The binder, an antibody Fv, covers a surface of a galectin made of strands, loops and a short helical stretch. All outcomes here are predictions drawn from modelled complexes, and neither structures nor binding have been measured.

Target: MSSVPYNLNLARGVYDKMMMTILGYVKPNAKMFTVNFLRGNDIAFHINPRFNEAAKQVLVRNHKLGERWGAEERDLKGPFPFALGSPFEVSDRDRN

Starting binder: VH: EVQLLESGPELVRLGASVKVSCKASGYRTLFYNIYWVKQSHGKSLEWIGYIFLLLGITSYNQKFKGKATLTVDKSSSTAFMHLNSLTSEDSAVYYCARLNAPTLRGVGMAYWGQGTSVTVSS VL: DIVMTQAAPSVPVTPGESVSISCRSSKSLSMGPNNSYLYWFLQRPGQSPQLLIYRGSYRSSGVPDRFSGSGSGTAFTLRISKVEAEDVGVYYCMQSLEQPYTFGGGTKLDVK

Computed backbone of the complex, before any changes:
Amino acid sequence: MSSVPYNLNLARGVYDKMMMTILGYVKPNAKMFTVNFLRGNDIAFHINPRFNEAAKQVLVRNHKLGERWGAEERDLKGPFPFALGSPFEVSDRDRN
Amino acid sequence: EVQLLESGPELVRLGASVKVSCKASGYRTLFYNIYWVKQSHGKSLEWIGYIFLLLGITSYNQKFKGKATLTVDKSSSTAFMHLNSLTSEDSAVYYCARLNAPTLRGVGMAYWGQGTSVTVSS
Amino acid sequence: DIVMTQAAPSVPVTPGESVSISCRSSKSLSMGPNNSYLYWFLQRPGQSPQLLIYRGSYRSSGVPDRFSGSGSGTAFTLRISKVEAEDVGVYYCMQSLEQPYTFGGGTKLDVK
């Protein structure tokens, strides 16, 4: 059983047409979790579902270039796309 | 296409056990919770629990702990519900269901088995 | 446990009319705007339940747009415009905010 955080280094890196998908399960008592898609020292896509931030569920998205974060994105056009005690799927292409 | 096929009707004696199956088909069959729901004749629906097929993670309504046990056979994508120490109150139709939460790429969906009638006789 | 209440056990309706079915919960199901942990199901006679509405207001795939869900907090409504004969059955609300997940008692739509 792997520990958290879990890191996976791709031997040949990530190419423009490659899609990486992470499948997981949200524990019933989770408060939040983070998935980072890395490129060198950068975070190409940061996604952080929060299940109770001031009685709301919020999906924070961002990126990090070197030591600098971009602006947080919190807007959702549809329903909150995660649930406690449920499987989830996140792709590096969900940024777009 | 997603389908959930339940085992057929069961007529069982008081105090016995029964095992109801739910075979999942479709894409990524193991990457879903299978929920179990009881419906006694003429009554509403009661949630029993679920099992996440890929990892065998279970969660139970406390009312059904000790009564129901949820397991999976991953090779056949089949969920099982075992009911023990049957009484007349266990007579009901039992459904398995996939109740998918919405995702980043998909809408909320539900798929239900056809129901398994369990009749407990004296 | 969160108690789900559908006060009307039955609602008569004439085809072509609109109808509303109410559901109340003992605890708020809302976790932000458009994020209420409330489902609506239809169970037609002799059939398994069928999902109509998830997260309070979103129609599931293949559900006609005459079905709509609304409400927040502890009070929710399923509206059926221009009722058709095939809409006969029992409508259940269900909460999935907290385990154990719980259902309302059902509201039978009696289409005349």

Numbering runs sequentially along each chain. Binder residues are marked heavy or light, and unmarked residues are the target's. Each design modifies the template, the best binder so far.

## Design 1

Q: Heavy Pro102, in CDR-H3, rests against the target's loop residue Pro79. Would heavy P102A make predicted binding worse or better?

A: Worse. Alanine only grazes Pro79, Phe80 and Pro81, and heavy Arg28 loses its salt bridge to Glu89. In this setting, the proline ring may help seat CDR-H3.

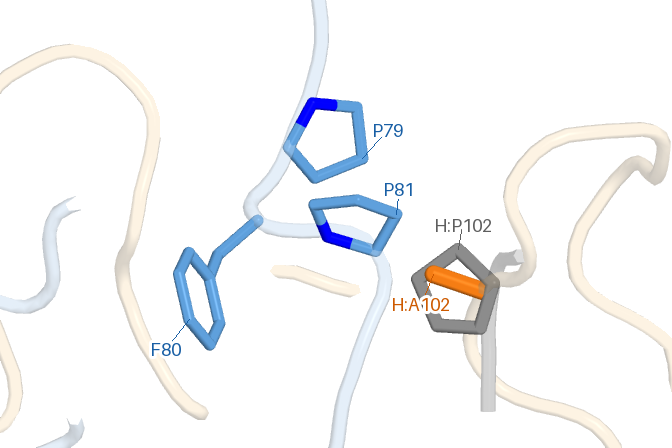
Heavy P102A near Pro79, Phe80 and Pro81, with the old side chain gray, the new one orange and the target blue. Each close-up shows one of several predicted models, with close polar atoms joined by dashes; the description keeps to bonds found in a majority of the models.

## Design 2

Q: Heavy Phe52, in CDR-H2, lies against Tyr25 and Pro87, while heavy Ala101 brushes Ala83. Does heavy F52Y+A101P raise, lower or preserve predicted binding?

A: It raises it, and this becomes the template. The tyrosine keeps Tyr25, while the proline meets Ala83 and Ser86, perhaps stiffening CDR-H3. Neither change can be credited alone.

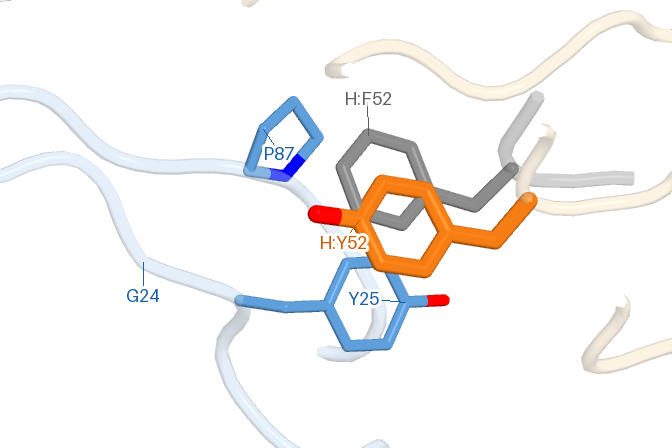
Heavy F52Y beside Gly24, Tyr25 and Pro87.

## Design 3

Q: Heavy Phe31 contacts Leu23, light Tyr37 packs against and hydrogen-bonds to Gln57, and light Tyr101 skims Leu84. Heavy F31L with light Y37R+Y101H would impair recognition: true?

A: True, and severely, by prediction. Leucine keeps Leu23, histidine makes no stable contact, and arginine bonds to Gln57 without packing. Losing the aromatic ring there may contribute.

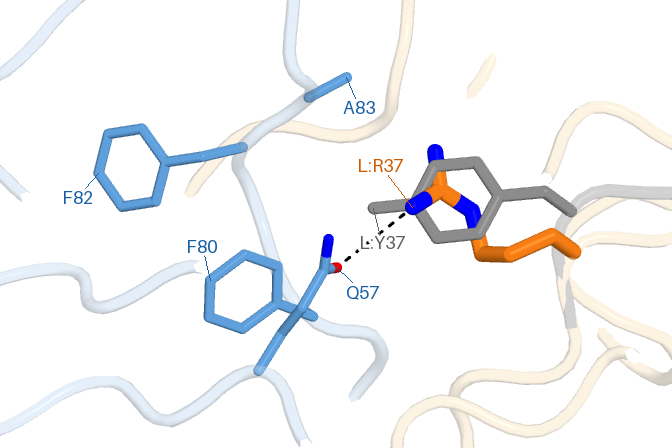
Light Y37R near Gln57, Phe80, Phe82 and Ala83.

## Design 4

Q: Heavy Leu99, at the base of CDR-H3, has no stable target contact. Is the heavy L99Q variant expected to bind less or more avidly than the template?

A: Far less avidly, although glutamine bonds to Ser86 and meets Pro87. Heavy Tyr27 loses Glu89, and heavy Arg28 loses Leu23. The loop may need hydrophobic support here more than another hydrogen bond.

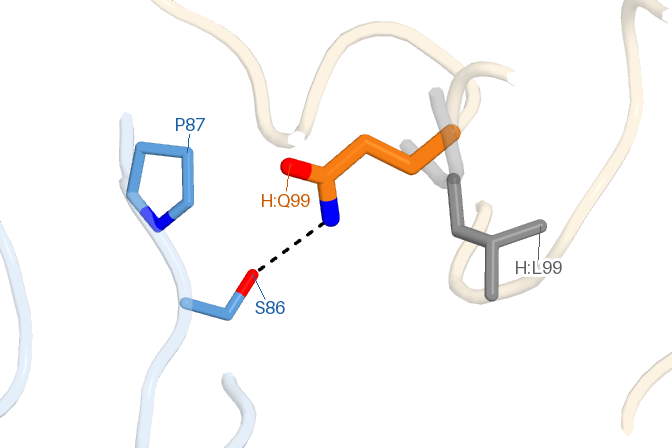
Heavy L99Q beside Ser86 and Pro87.

## Design 5

Q: Heavy Tyr27 bonds to Glu89, heavy Arg105 touches Met19 and forms a salt bridge with Asp94, and light Tyr37 holds Gln57. Would heavy Y27I+R105Q with light Y37D be worse or better in the model?

A: Worse. Isoleucine loses Glu89, aspartate hardly reaches Gln57, and glutamine holds Asp94 with a neutral hydrogen bond. Any of these weakened polar links could matter.

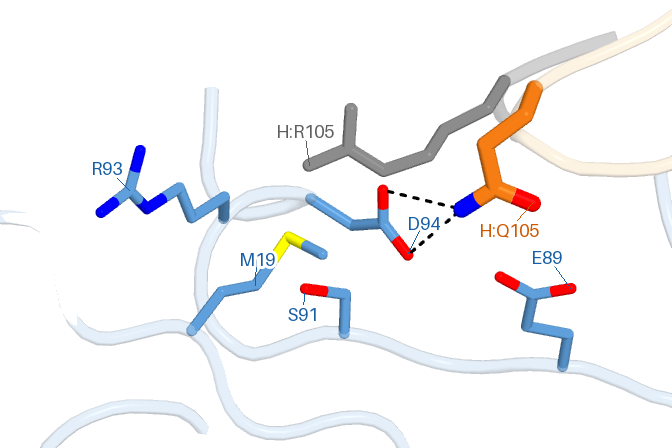
Heavy R105Q near Met19, Glu89, Arg93 and Asp94.

## Design 6

Q: Heavy Tyr27 bonds to Glu89, while heavy Thr103 grazes Pro81 and light Tyr54, in the framework, grazes Pro79. Does heavy Y27N+T103N with light Y54A raise, lower or preserve computed binding?

A: It lowers it sharply. Heavy Asn27 and light Ala54 make no lasting contact, and heavy Asn103 still only grazes Pro81. These small losses hardly explain the drop; the tyrosines may also support the binder's loops.

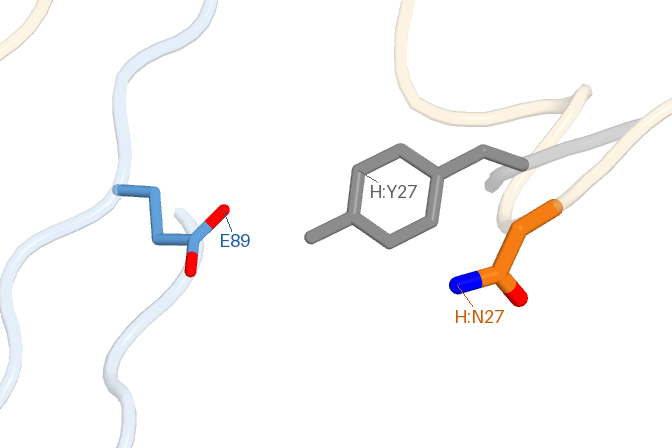
Heavy Y27N shown with Glu89.

## Design 7

Q: Heavy Tyr32 touches Pro87, heavy Pro101 meets Ala83 and Ser86, and heavy Arg105 engages Met19 and Asp94. Heavy Y32F+P101W+R105P would impair recognition: true?

A: True, the predicted loss is large. Phenylalanine scarcely reaches Pro87, tryptophan finds no stable partner, and proline cannot form the Asp94 salt bridge. Moving a proline along CDR-H3 may also distort it.

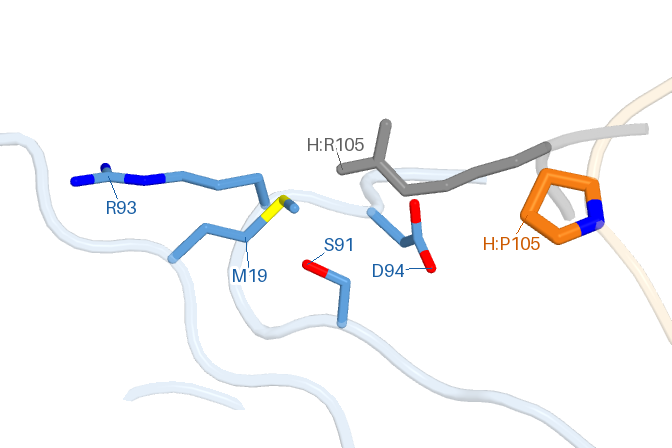
Heavy R105P near Met19, Ser91, Arg93 and Asp94.

## Design 8

Q: Heavy Tyr50 hydrogen-bonds to the strand residue Tyr25, and heavy Tyr52 packs against it. Should heavy Y50F+Y52G bind less or more avidly in the model?

A: Less avidly. Neither replacement holds the target, and heavy Asn33 loses the Gly85 backbone. Removing a hydroxyl and a ring together probably loosens the grip on Tyr25.

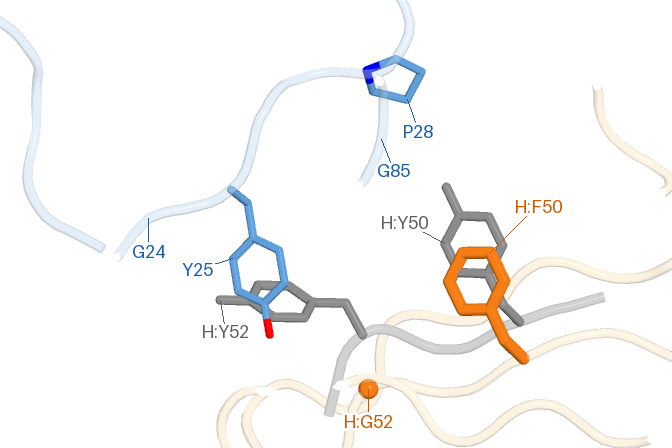
Heavy Y50F+Y52G near Gly24, Tyr25, Pro28 and Gly85.

## Design 9

Q: Heavy Leu55 brushes Met1, and heavy Pro101 sits against Ala83 and Ser86. Would heavy L55V+P101N make predicted binding worse or better?

A: Neither, so the template stays. Valine makes no stable contact, while asparagine bonds to Ser86, perhaps offsetting the proline's lost packing.

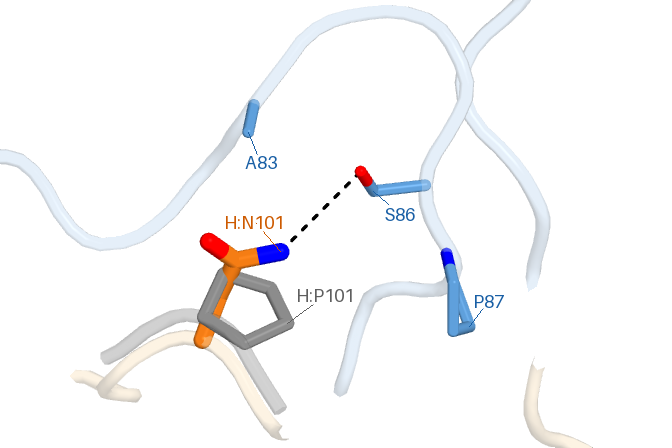
Heavy P101N beside Ala83, Ser86 and Pro87.

## Design 10

Q: Heavy Phe31, in CDR-H1, leans on the strand residue Leu23. Does heavy F31N raise, lower or preserve predicted binding?

A: It raises it, giving a new template. Asparagine keeps Leu23 and bonds to the Phe88 backbone, while heavy Tyr50 gains contacts with Tyr25 and Gly85. An amide can pair with a strand's backbone as phenylalanine cannot, which apparently outweighs contacts lost elsewhere in CDR-H1.

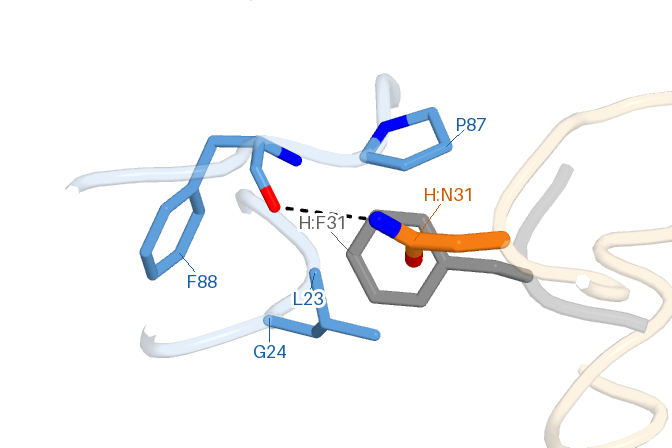
Heavy F31N among Leu23, Gly24, Pro87 and Phe88.

## Design 11

Q: Heavy Leu99 has no stable target partner, and heavy Pro102 rests on Pro79. Heavy L99Q+P102A would impair recognition by this template: true?

A: True, and greatly, in the model. Glutamine only skims Ser86 and Pro87, alanine holds nothing, and heavy Leu104 leaves Pro81 and Phe82. CDR-H3 seems to slip from the target's loop.

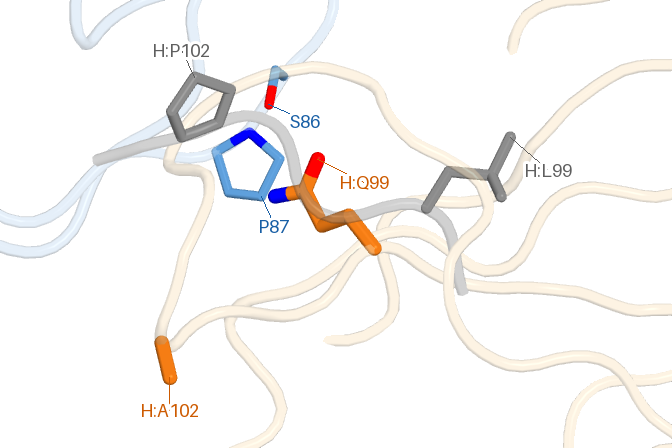
Heavy L99Q+P102A near Ser86 and Pro87, with the old binder laid onto the new pose.

## Design 12

Q: Heavy Tyr52 now packs against Tyr25 and Pro87, heavy Leu99 lacks a stable contact, and heavy Pro102 meets Pro79. Is heavy Y52F+L99Q+P102A expected to bind less or more avidly than the template?

A: Far less avidly. Phenylalanine keeps both partners and glutamine engages Ser86 and Pro87, but alanine holds nothing and heavy Leu104 loses Phe82 and Asp94. As in design 11, the CDR-H3 pair is the likely cause.

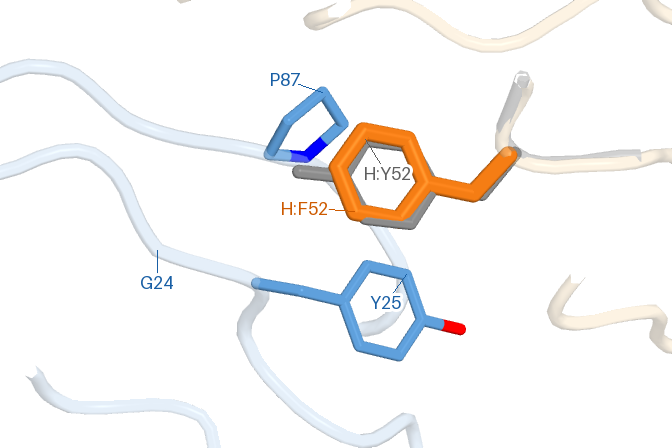
Heavy Y52F beside Gly24, Tyr25 and Pro87.

## Design 13

Q: Heavy Tyr32 and heavy Thr103 lightly touch Pro87 and Pro81 respectively, while heavy Arg105 forms salt bridges with Glu89 and Asp94. Would heavy Y32P+T103P+R105N be worse or better by prediction?

A: Worse. Both prolines remain marginal contacts, and asparagine keeps only a hydrogen bond to Asp94. Losing the positive charge between two acids plausibly hurts, though backbone strain could too.

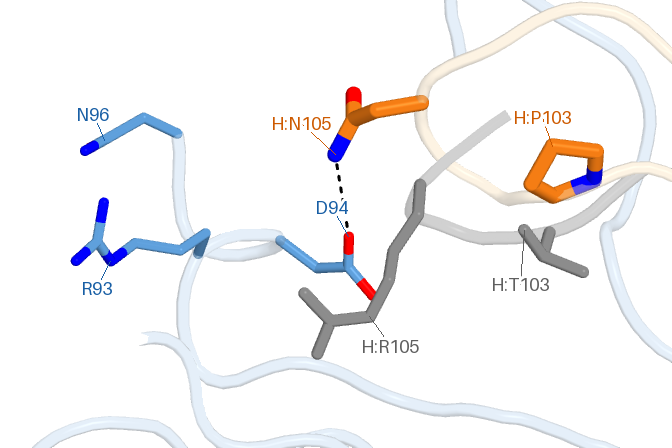
Heavy T103P+R105N near Arg93, Asp94 and Asn96, with the old binder laid onto the new pose.

## Design 14

Q: Heavy Leu99 and heavy Ala110 have no stable target contacts, and heavy Pro102 touches Pro79. Does heavy L99I+P102A+A110L raise, lower or preserve computed binding?

A: It raises it, and this becomes the template. Isoleucine just brushes Pro87 and leucine makes no stable contact, but alanine packs against Pro81 and Phe82 and forms backbone bonds with Pro87 and Glu89. Heavy Pro101 moves onto Pro87 and Phe88, and heavy Asn31 gains Glu89.

Unlike proline, alanine has a backbone NH to donate. Since heavy P102A fares worse in earlier designs, this fit may depend on its hydrophobic companions, on heavy Asn31, or on both.

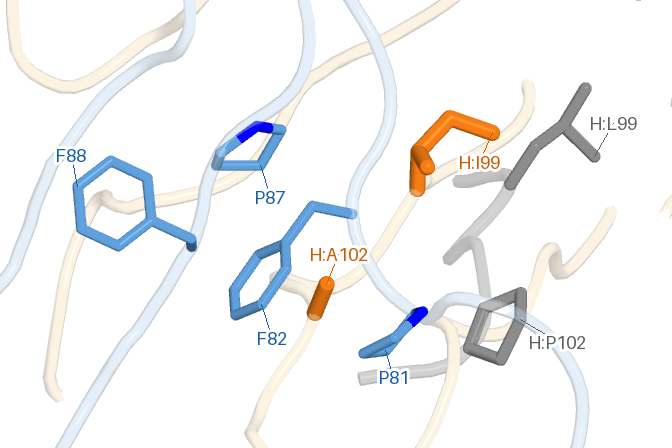
Heavy L99I+P102A near Pro81, Phe82, Pro87 and Phe88, with the old binder laid onto the new pose.

## Design 15

Q: Heavy Val107, in CDR-H3, lies against Pro81. Heavy V107K would impair recognition: true?

A: True, as modelled. Lysine finds no stable partner, heavy Ala102 loses Pro81, and heavy Leu104 loses Ile47. A long, charged side chain probably suits this nonpolar spot poorly.

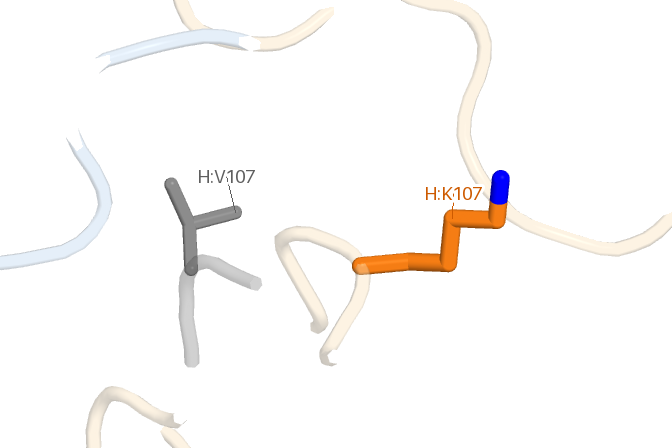
Heavy V107K, with the old binder laid onto the new pose and no target residue near enough to draw.

## Design 16

Q: Heavy Tyr50 packs against and bonds to Tyr25 and Gly85, heavy Pro101 covers Pro87, Phe88 and Glu89, and light Tyr58 covers Gly78 and Pro79. Is heavy Y50K+P101G with light Y58N expected to bind less or more avidly?

A: Far less avidly. Lysine keeps only the Gly85 backbone bond, glycine hardly touches the strand, and asparagine retains only Pro79. Removing three rings probably costs packing, and glycine may loosen the loop.

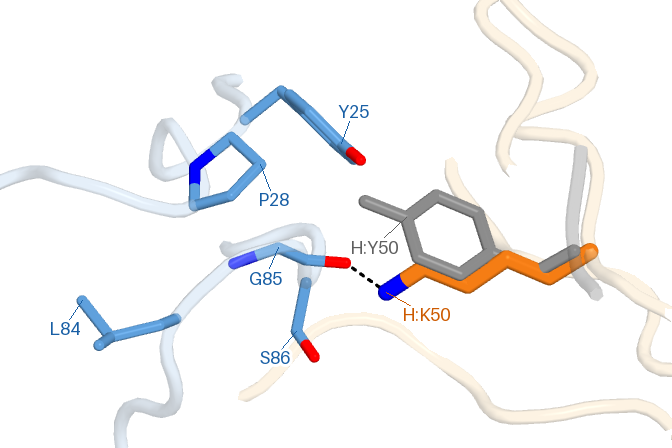
Heavy Y50K near Tyr25, Pro28, Gly85 and Ser86.

## What the target wants

The best binder is design 14, carrying heavy F31N+F52Y+L99I+A101P+P102A+A110L. It is predicted to bind far better than the start, with a confidently modelled interface.

Final binder: VH: EVQLLESGPELVRLGASVKVSCKASGYRTLNYNIYWVKQSHGKSLEWIGYIYLLLGITSYNQKFKGKATLTVDKSSSTAFMHLNSLTSEDSAVYYCARINPATLRGVGMLYWGQGTSVTVSS VL: DIVMTQAAPSVPVTPGESVSISCRSSKSLSMGPNNSYLYWFLQRPGQSPQLLIYRGSYRSSGVPDRFSGSGSGTAFTLRISKVEAEDVGVYYCMQSLEQPYTFGGGTKLDVK

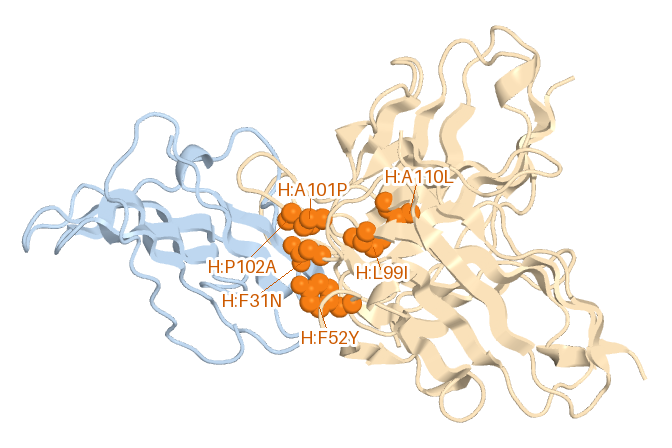
The final complex, with the target pale blue, the binder pale orange and changed side chains as orange spheres.

The predictions favor a binder that hydrogen-bonds along the strand from Gly85 to Glu89. Heavy Asn31 and heavy Asn33 supply small amides, while heavy Pro101 packs there and heavy Ala102 offers its backbone, given suitable neighbors. Aromatic heavy Tyr50 and heavy Tyr52 hold Tyr25.

Hydrophobic side chains suit the adjoining patch: heavy Leu104 against Phe45, Ile47, Leu59 and Phe82, and heavy Val107 against Pro81. Heavy Arg105 supplies a positive charge for Asp94. Light Met31, light Asn35 and light Tyr37 gather around Gln57, while light Arg55 and light Tyr58 hold the loop from Gly78 to Phe82.

The predictions argue against glutamine at heavy 99 and lysine at heavy 107. Less certainly, because these changes come in groups, they disfavor removing the charge at heavy 105 or replacing the tyrosines at heavy 50 and light 37.